Q: The target is an acyl carrier protein from Hyphomicrobiales: MNFADYLEQVCAAIAVLWPTRRGVTPERFICFGADSLGVDGDDAVDLLMHLRKRFGTSFEQFPYDRYFGPEAGPPLGFLWKWLTGRPLEKLTVRDLARYMWNERQSLGH

The starting minibinder is: RLRERLRAEARSGPRRRYRIRVRGPASAEQMRYFVEEVGPDYEVEISARRDGDTYEIELDGSEEAARDAVFLLHLFFRRVIGRPPESVTLEEL

Predicted structure:
């Protein structure tokens, strides 16, 4: 299996939880970003659990706090940056799949 | 939804006793908060106590529920504490 096939499977898996009109594409942002899937902190835990069970990714080294913040939901990303001084980073579906792919390769499936 | 899944997994399959040992930059108060957030959602007995620089969390449930708790603990450190745990181990008692 190559990364392109893996990415397609990740998109499909996310769409199970977030069936959107525009679909789940590699370029869509998960949480912070224009036209994102709107996955906030509580939903992010559900997403990562779903992906863990489907693909085996542990997410032990995943920098959760970089993309979703320590608490308060991501819909206020620009306000969060102003209030905390720690801007949320953008994470696309492709970026998430790349993380998962890299973890998979490092474990030697 | 996650809580409903965890409750279903805790009720299904053979029940065992598990111990999670975690070392990391968490206060006793933060670990108490984790146990209090997780315990009711599992509908099982879950408790924590300190043993030196390590916290011990005991859970009565399925293996899948115990592994889910380990996953949630890793995210708790990132989400609430802002740093990963130094070590987390899972042991069947």
């Amino acid at each position: 299996m190559n990364f392109a096939d893996y990415l397609e499977q990740v998109c499909a898996a996310i769409a199970v939880l977030w069936p959107t009109r525009r679909g789940v594409t590699p370029e869509r942002f998960i949480c912070f970003g224009a036209d994102s899937l709107g996955v906030d902190g509580d939903d992010a835990v559900d997403l990562l659990m779903h992906l863990r069970k489907r693909f085996g990714t542990s997410f032990e080294q995943f920098p959760y706090d970089r993309y979703f913040g320590p608490e308060a939901g991501p819909p206020l990303g620009f306000l969060w940056k102003w209030l905390t001084g720690r801007p949320l980073e953008k994470l696309t579906v492709r970026d998430l799949a790349r993380y998962m792919w890299n973890e998979r390769q490092s474990l030697g499936h | 939804r996650l809580r409903e899944r965890l409750r279903a997994e805790a009720r299904s399959g053979p029940r065992r006793r598990y111990r999670i040992r975690v070392r990391g930059p968490a206060s006793a108060e933060q670990m108490r908060y984790f146990v209090e957030e997780v315990g009711p959602d599992y509908e099982v007995e879950i408790s924590a106590r300190r043993d030196g620089d390590t916290y011990e969390i005991e859970l009565d449930g399925s293996e899948e529920a115990a592994r889910d708790a380990v996953f949630l603990l890793h995210l708790f450190f990132r989400r609430v504490i802002g740093r990963p745990p130094e070590s987390v181990t899972l042991e069947e008692l």

A: All structures and effects on binding here are computed, from a model's assessment of the interface, and none is measured.

Q: The binder's R78, in helix 3, forms a salt bridge with the target's D65 and a hydrogen bond to its F62 backbone. What does R78S do?

A: Predicted binding is essentially unchanged, and the starting sequence remains the working design. Serine only grazes the target's F62, Y64 and D65, so the arginine's bonds appear dispensable.

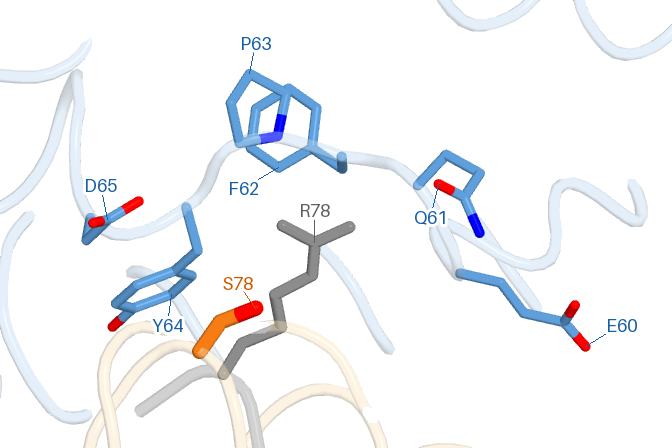
R78S near the target's F62, Y64 and D65, with the old side chain gray, the new one orange and target residues blue. Only one of the repeated predictions is pictured each time, with dashes for its possible hydrogen bonds; the discussion ignores those that don't recur across predictions.

Q: In helix 1, the binder's L2 rests against the target's D46 and M49, while its E64, in helix 3, pairs with the target's K53. How does L2R/E64Y fare?

A: It is a far poorer predicted binder and is dropped. The model finds no reliable placement for it. Losing nonpolar contact with M49 or the charge pair with K53 could each be responsible.

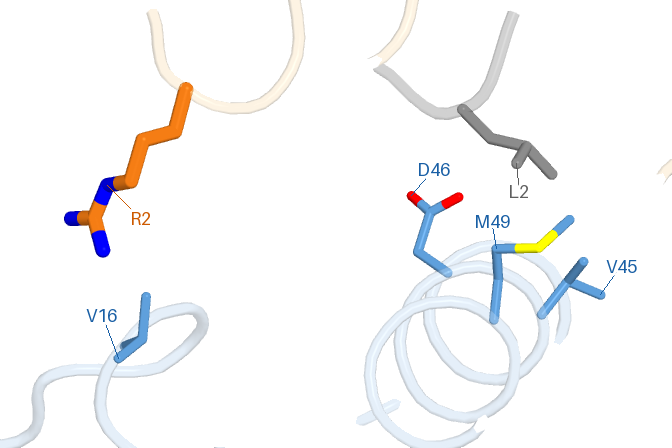
L2R, overlaid on the earlier pose, with the target's V45, D46 and M49.

Q: What about R67N/D68G in helix 3? The binder's R67 brushes the target's R52, and its D68 contacts M49 and forms salt bridges with R52 and K53.

A: This mutant ranks far worse and is discarded. Its position on the target is uncertain. Glycine removes an acid facing two basic residues and may loosen the helix, though R67N could contribute too.

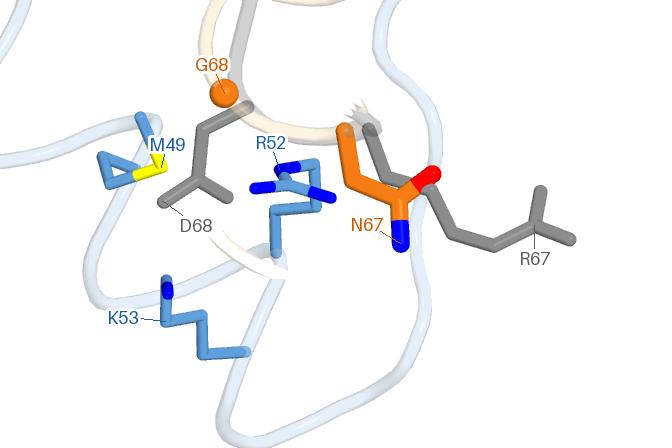
R67N/D68G, overlaid on the earlier pose, with the target's M49, R52 and K53.

Q: R78E returns to the binder arginine that bonds to the target's D65 and F62. What happens?

A: Predicted binding is much weaker, so arginine stays. No dependable pose emerges. Since serine is tolerated, the likely problem is the added negative charge near the target's acidic D65, rather than the missing bonds.

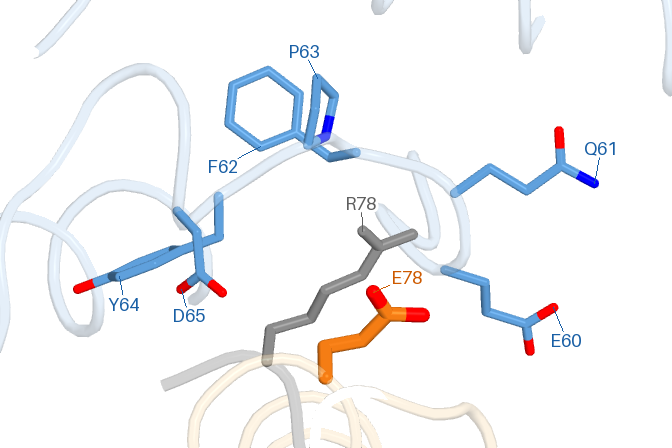
R78E beside the target's residues E60 through D65.

Q: The binder's H74, also in helix 3, lies against the target's E60. What comes of H74Y?

A: It is a better predicted binder and becomes the working design. Tyrosine contacts the same loop residue, E60. Its larger ring may cover that loop more fully, but no new partner explains the gain.

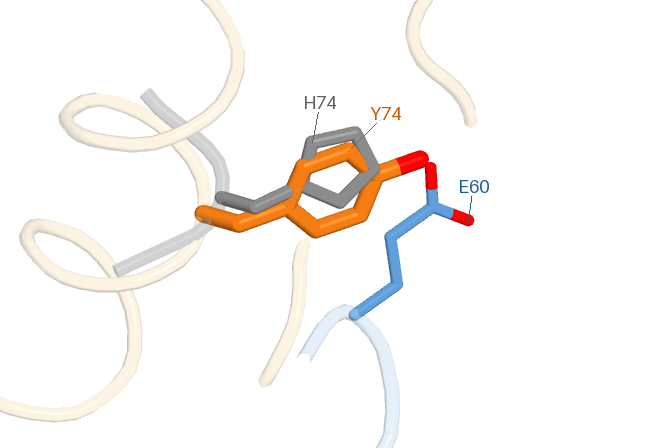
H74Y with the target's E60.

Q: And A65V? This alanine in the binder's helix 3 has no consistent contact with the target.

A: The mutant ranks better, and V65 is carried forward. Valine has no consistent target contact either. Elsewhere, the binder's R3 now meets the target's D46, while its R79 loses a salt bridge with D42. A small shift in helix packing is possible, but the contacts leave the cause unclear.

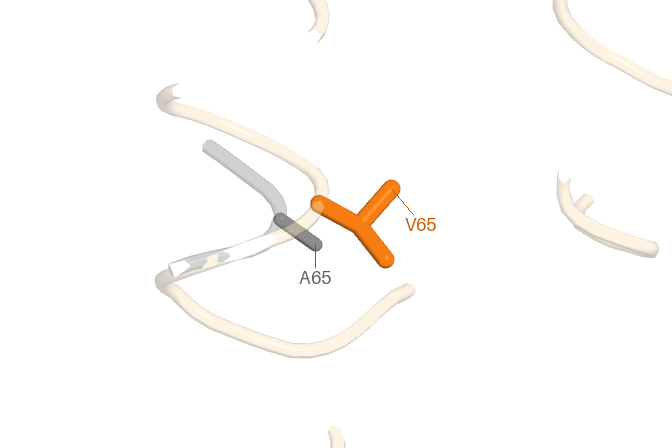
A65V, with no target residue close enough to be drawn.

Q: The binder's R7, in helix 1, skims the target's D46 and M49. Its F71, in helix 3, nestles among L48, M49, R52 and F59. What does R7M/F71N give?

A: A far poorer predicted binder, which is set aside. The model cannot place it with confidence. A small polar side chain on that largely hydrophobic patch is the likelier cause, though R7M is not tested separately.

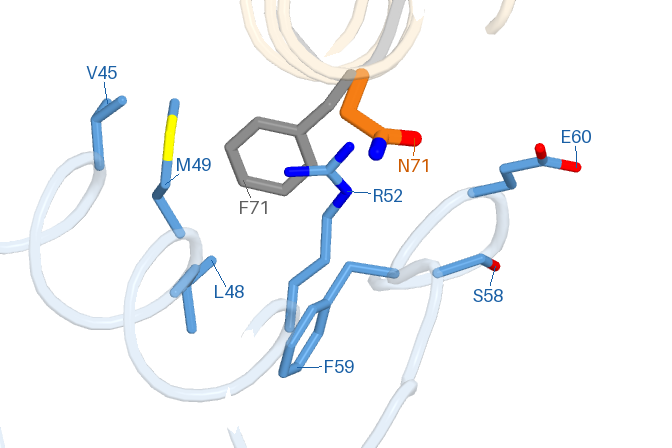
R7M/F71N at position 71, overlaid on the earlier pose, with the target's L48, M49, R52 and F59.

Q: E37, in the binder's helix 2, makes no regular contact with the target. How does E37R compare?

A: It ranks about level, so the working design keeps glutamate. The arginine just reaches the target's E71. Meanwhile, the binder's R79 trades its salt bridge with E71 for one with D42 and adds contact with V45, for no apparent net benefit.

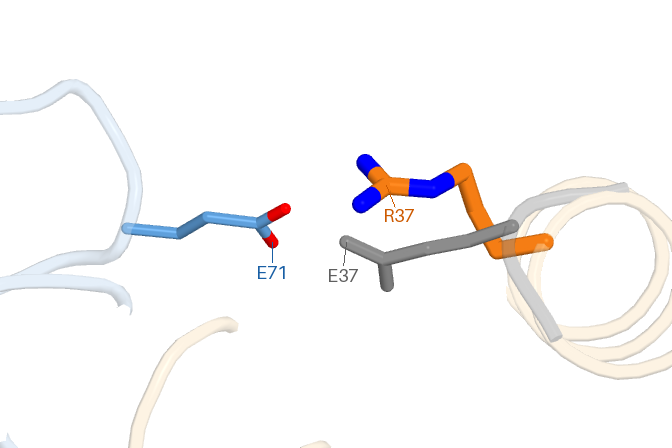
E37R with the target's E71.

Q: What if that distant glutamate changes together with the binder's L75, which sits on the target's V45, L48 and Y64, in E37R/L75I?

A: Predicted binding is stronger, and both mutations join the working design. I75 keeps V45 and Y64 but leaves L48. The binder's R37 and R79 both form salt bridges with the target's D42, and R79 also contacts G41. Because E37R alone makes little difference, isoleucine seems to matter, alone or in combination. Its different branching may let the arginines settle closer to D42.

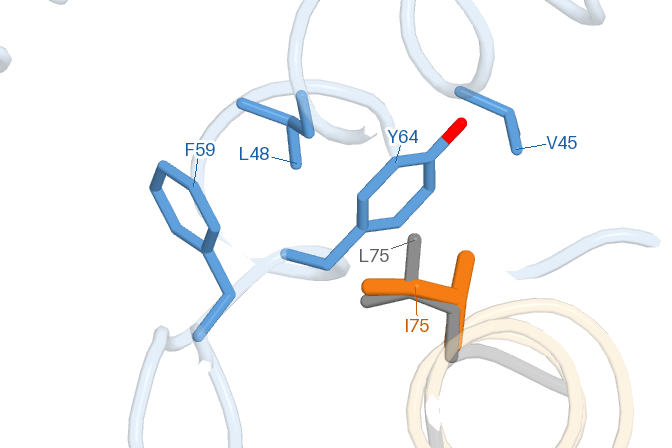
E37R/L75I at position 75, with the target's V45, L48, F59 and Y64.

Q: The binder's Q30, in helix 2, has no lasting target contact. What is the effect of Q30L?

A: The ranking hardly moves, and the mutation is not kept. Leucine also stays clear of the target. The binder's L6 loses contact with the target's K53, and its R79 with G41, at no evident cost.

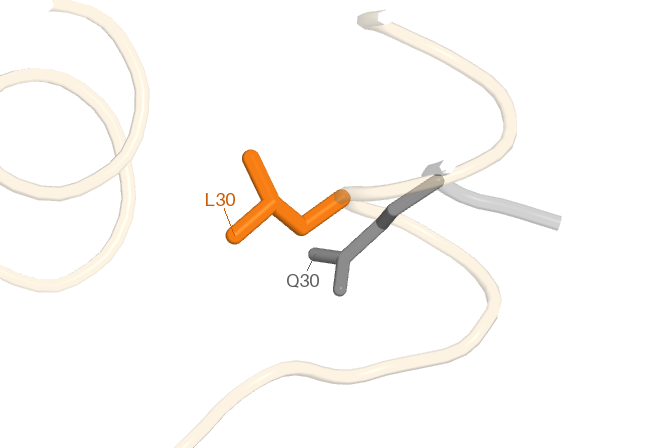
Q30L, with no target residue near enough to show.

Q: And E43Q, in a binder loop that likewise makes no steady contact?

A: It is a comparable predicted binder, so the working design stands. Glutamine finds no partner on the target, suggesting that this charge matters little to the interface.

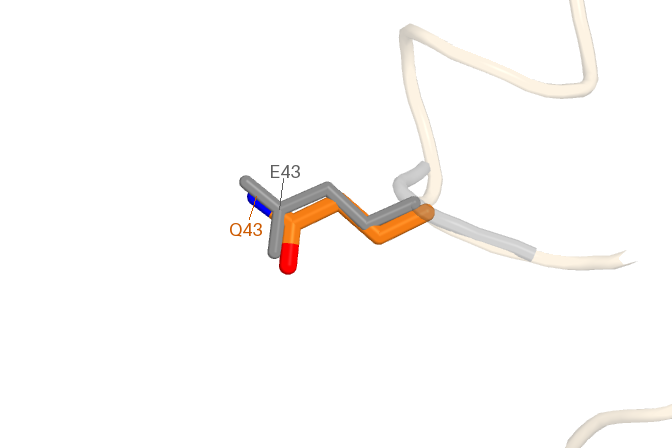
E43Q, with no target residue within drawing range.

Q: The binder's R37 now pairs with the target's D42, and its L72, in helix 3, presses on M49. How does R37L/L72R do?

A: It ranks much worse and goes no further. There is no trustworthy pose. It removes a salt bridge and puts a charge against methionine. Earlier designs manage without R37, which points toward L72R without proving it responsible.

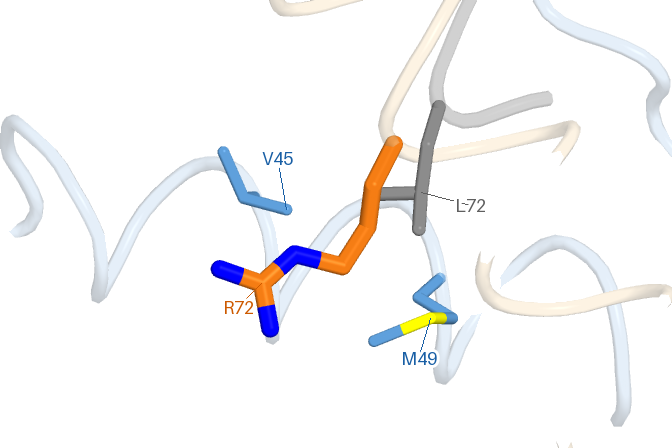
R37L/L72R at position 72, with the target's V45 and M49.

Q: L6, in the binder's helix 1, touches the target's M49 and K53. Its R79, in helix 3, lies along G41, V45 and Y64, forms salt bridges with D42 and E71, and shares a backbone hydrogen bond with E71. What about L6K/R79L?

A: Predicted binding is far weaker, and neither mutation is retained. The binding pose is unresolved. Leucine cannot pair with the target's acids, and lysine would bring positive charge near K53, so either might be at fault.

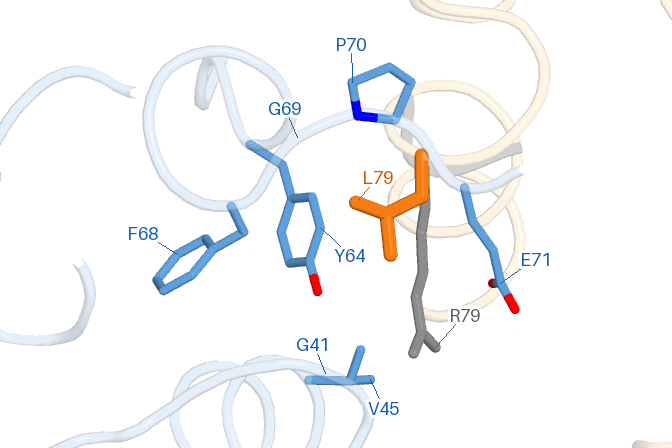
L6K/R79L at position 79, overlaid on the earlier pose, with the target's G41, V45, Y64 and E71.

Q: Neither the binder's D60, in strand 3, nor its I81, in helix 3, regularly touches the target. What does D60E/I81L change?

A: It ranks much the same and is not adopted. Both conservative replacements stay off the interface. The binder's R78 regains its hydrogen bond to the target's F62 backbone, while R79 loses contact with G41.

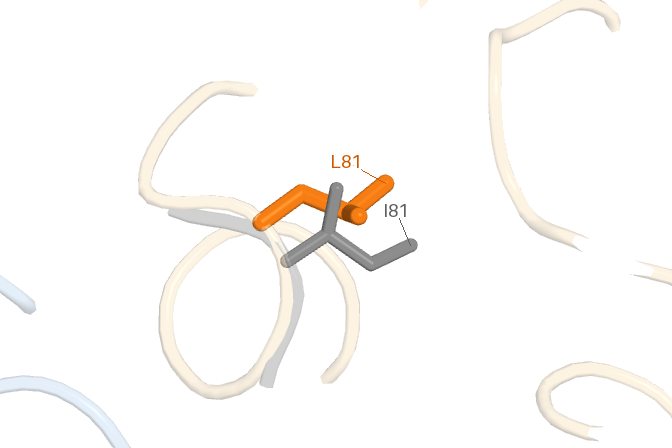
D60E/I81L at position 81, with no target residue close enough to appear.

Q: L6F/R79K replaces the binder leucine on the target's M49 and K53, and the arginine spanning D42 and E71. How does it fare?

A: It is a poorer predicted binder, so L6 and R79 remain. F6 keeps both contacts and adds the target's H50. K79 preserves both salt bridges but loses G41, V45 and the backbone hydrogen bond, and the binder's R37 parts from D42. Arginine's broad tip may offer more than charge, although the bulkier F6 could also be the cause.

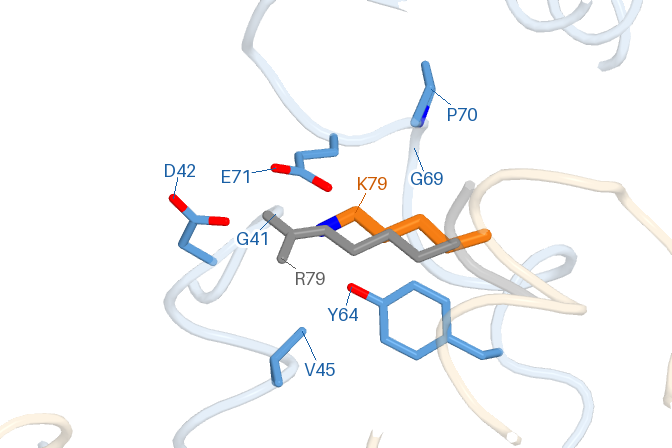
L6F/R79K at position 79, with the target's G41, D42, V45, Y64 and E71.

Q: What does F71L do to the binder ring lying among the target's L48, M49, R52 and F59?

A: Predicted binding is much weaker, and phenylalanine stays. Leucine reaches L48 and M49 but not R52 or F59. Helix 1 contacts shift too: the binder's L6 leaves M49 and K53 for D46, which L2 lets go. The binder's E64 gains a salt bridge with the target's R52, but its R67 comes near that like charge. Hydrophobicity alone seems insufficient, with the ring probably needed to fill the site.

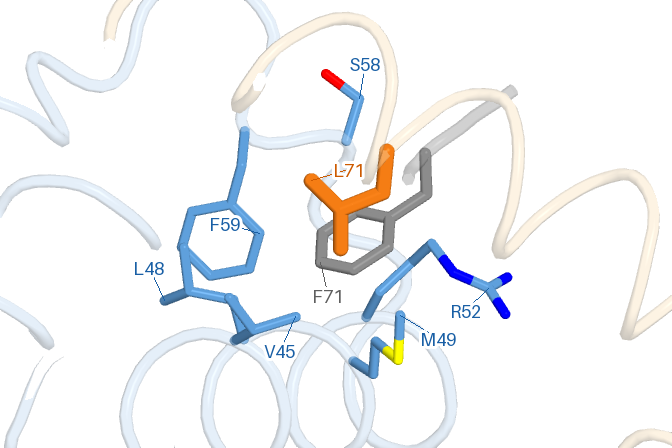
F71L with the target's L48, M49, R52 and F59.

Q: Which design is best overall?

A: E37R/A65V/H74Y/L75I ranks far better than the start, with a confidently predicted interface. Its sequence is: RLRERLRAEARSGPRRRYRIRVRGPASAEQMRYFVERVGPDYEVEISARRDGDTYEIELDGSEEVARDAVFLLYIFFRRVIGRPPESVTLEEL

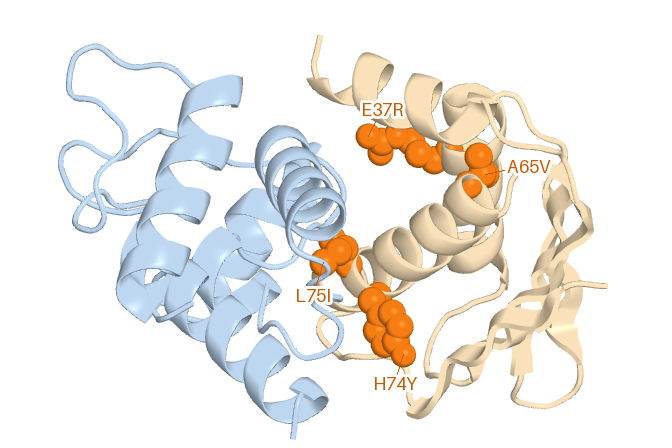
The whole final complex, with the target pale blue, the binder pale orange and side chains that differ from the start as orange spheres.

Q: What does this target want from a binder?

A: The predictions favor a helix with a hydrophobic center and complementary charges on either side. Phenylalanine at binder position 71 has the clearest support, covering the target's L48, M49, R52 and F59. Beside it, L72 meets M49, I75 meets V45 and Y64, and Y74 meets E60, while L2 and L6 add nonpolar contact from helix 1. Valine is favored at binder position 65, for unclear reasons.

On one side, the binder's acidic E64 and D68 face the target's K53, with D68 also reaching R52. On the other, its R3, R37 and R79 gather around the target's D42, extending to D46 and E71. Support for these charge pairs comes mostly from modelled contacts and double mutants.

The predictions argue against shrinking F71 or placing an acid at binder position 78, where arginine and serine both serve. Less certainly, they also disfavor putting charges into the nonpolar contacts around the target's M49 and replacing the binder's D68 or R79.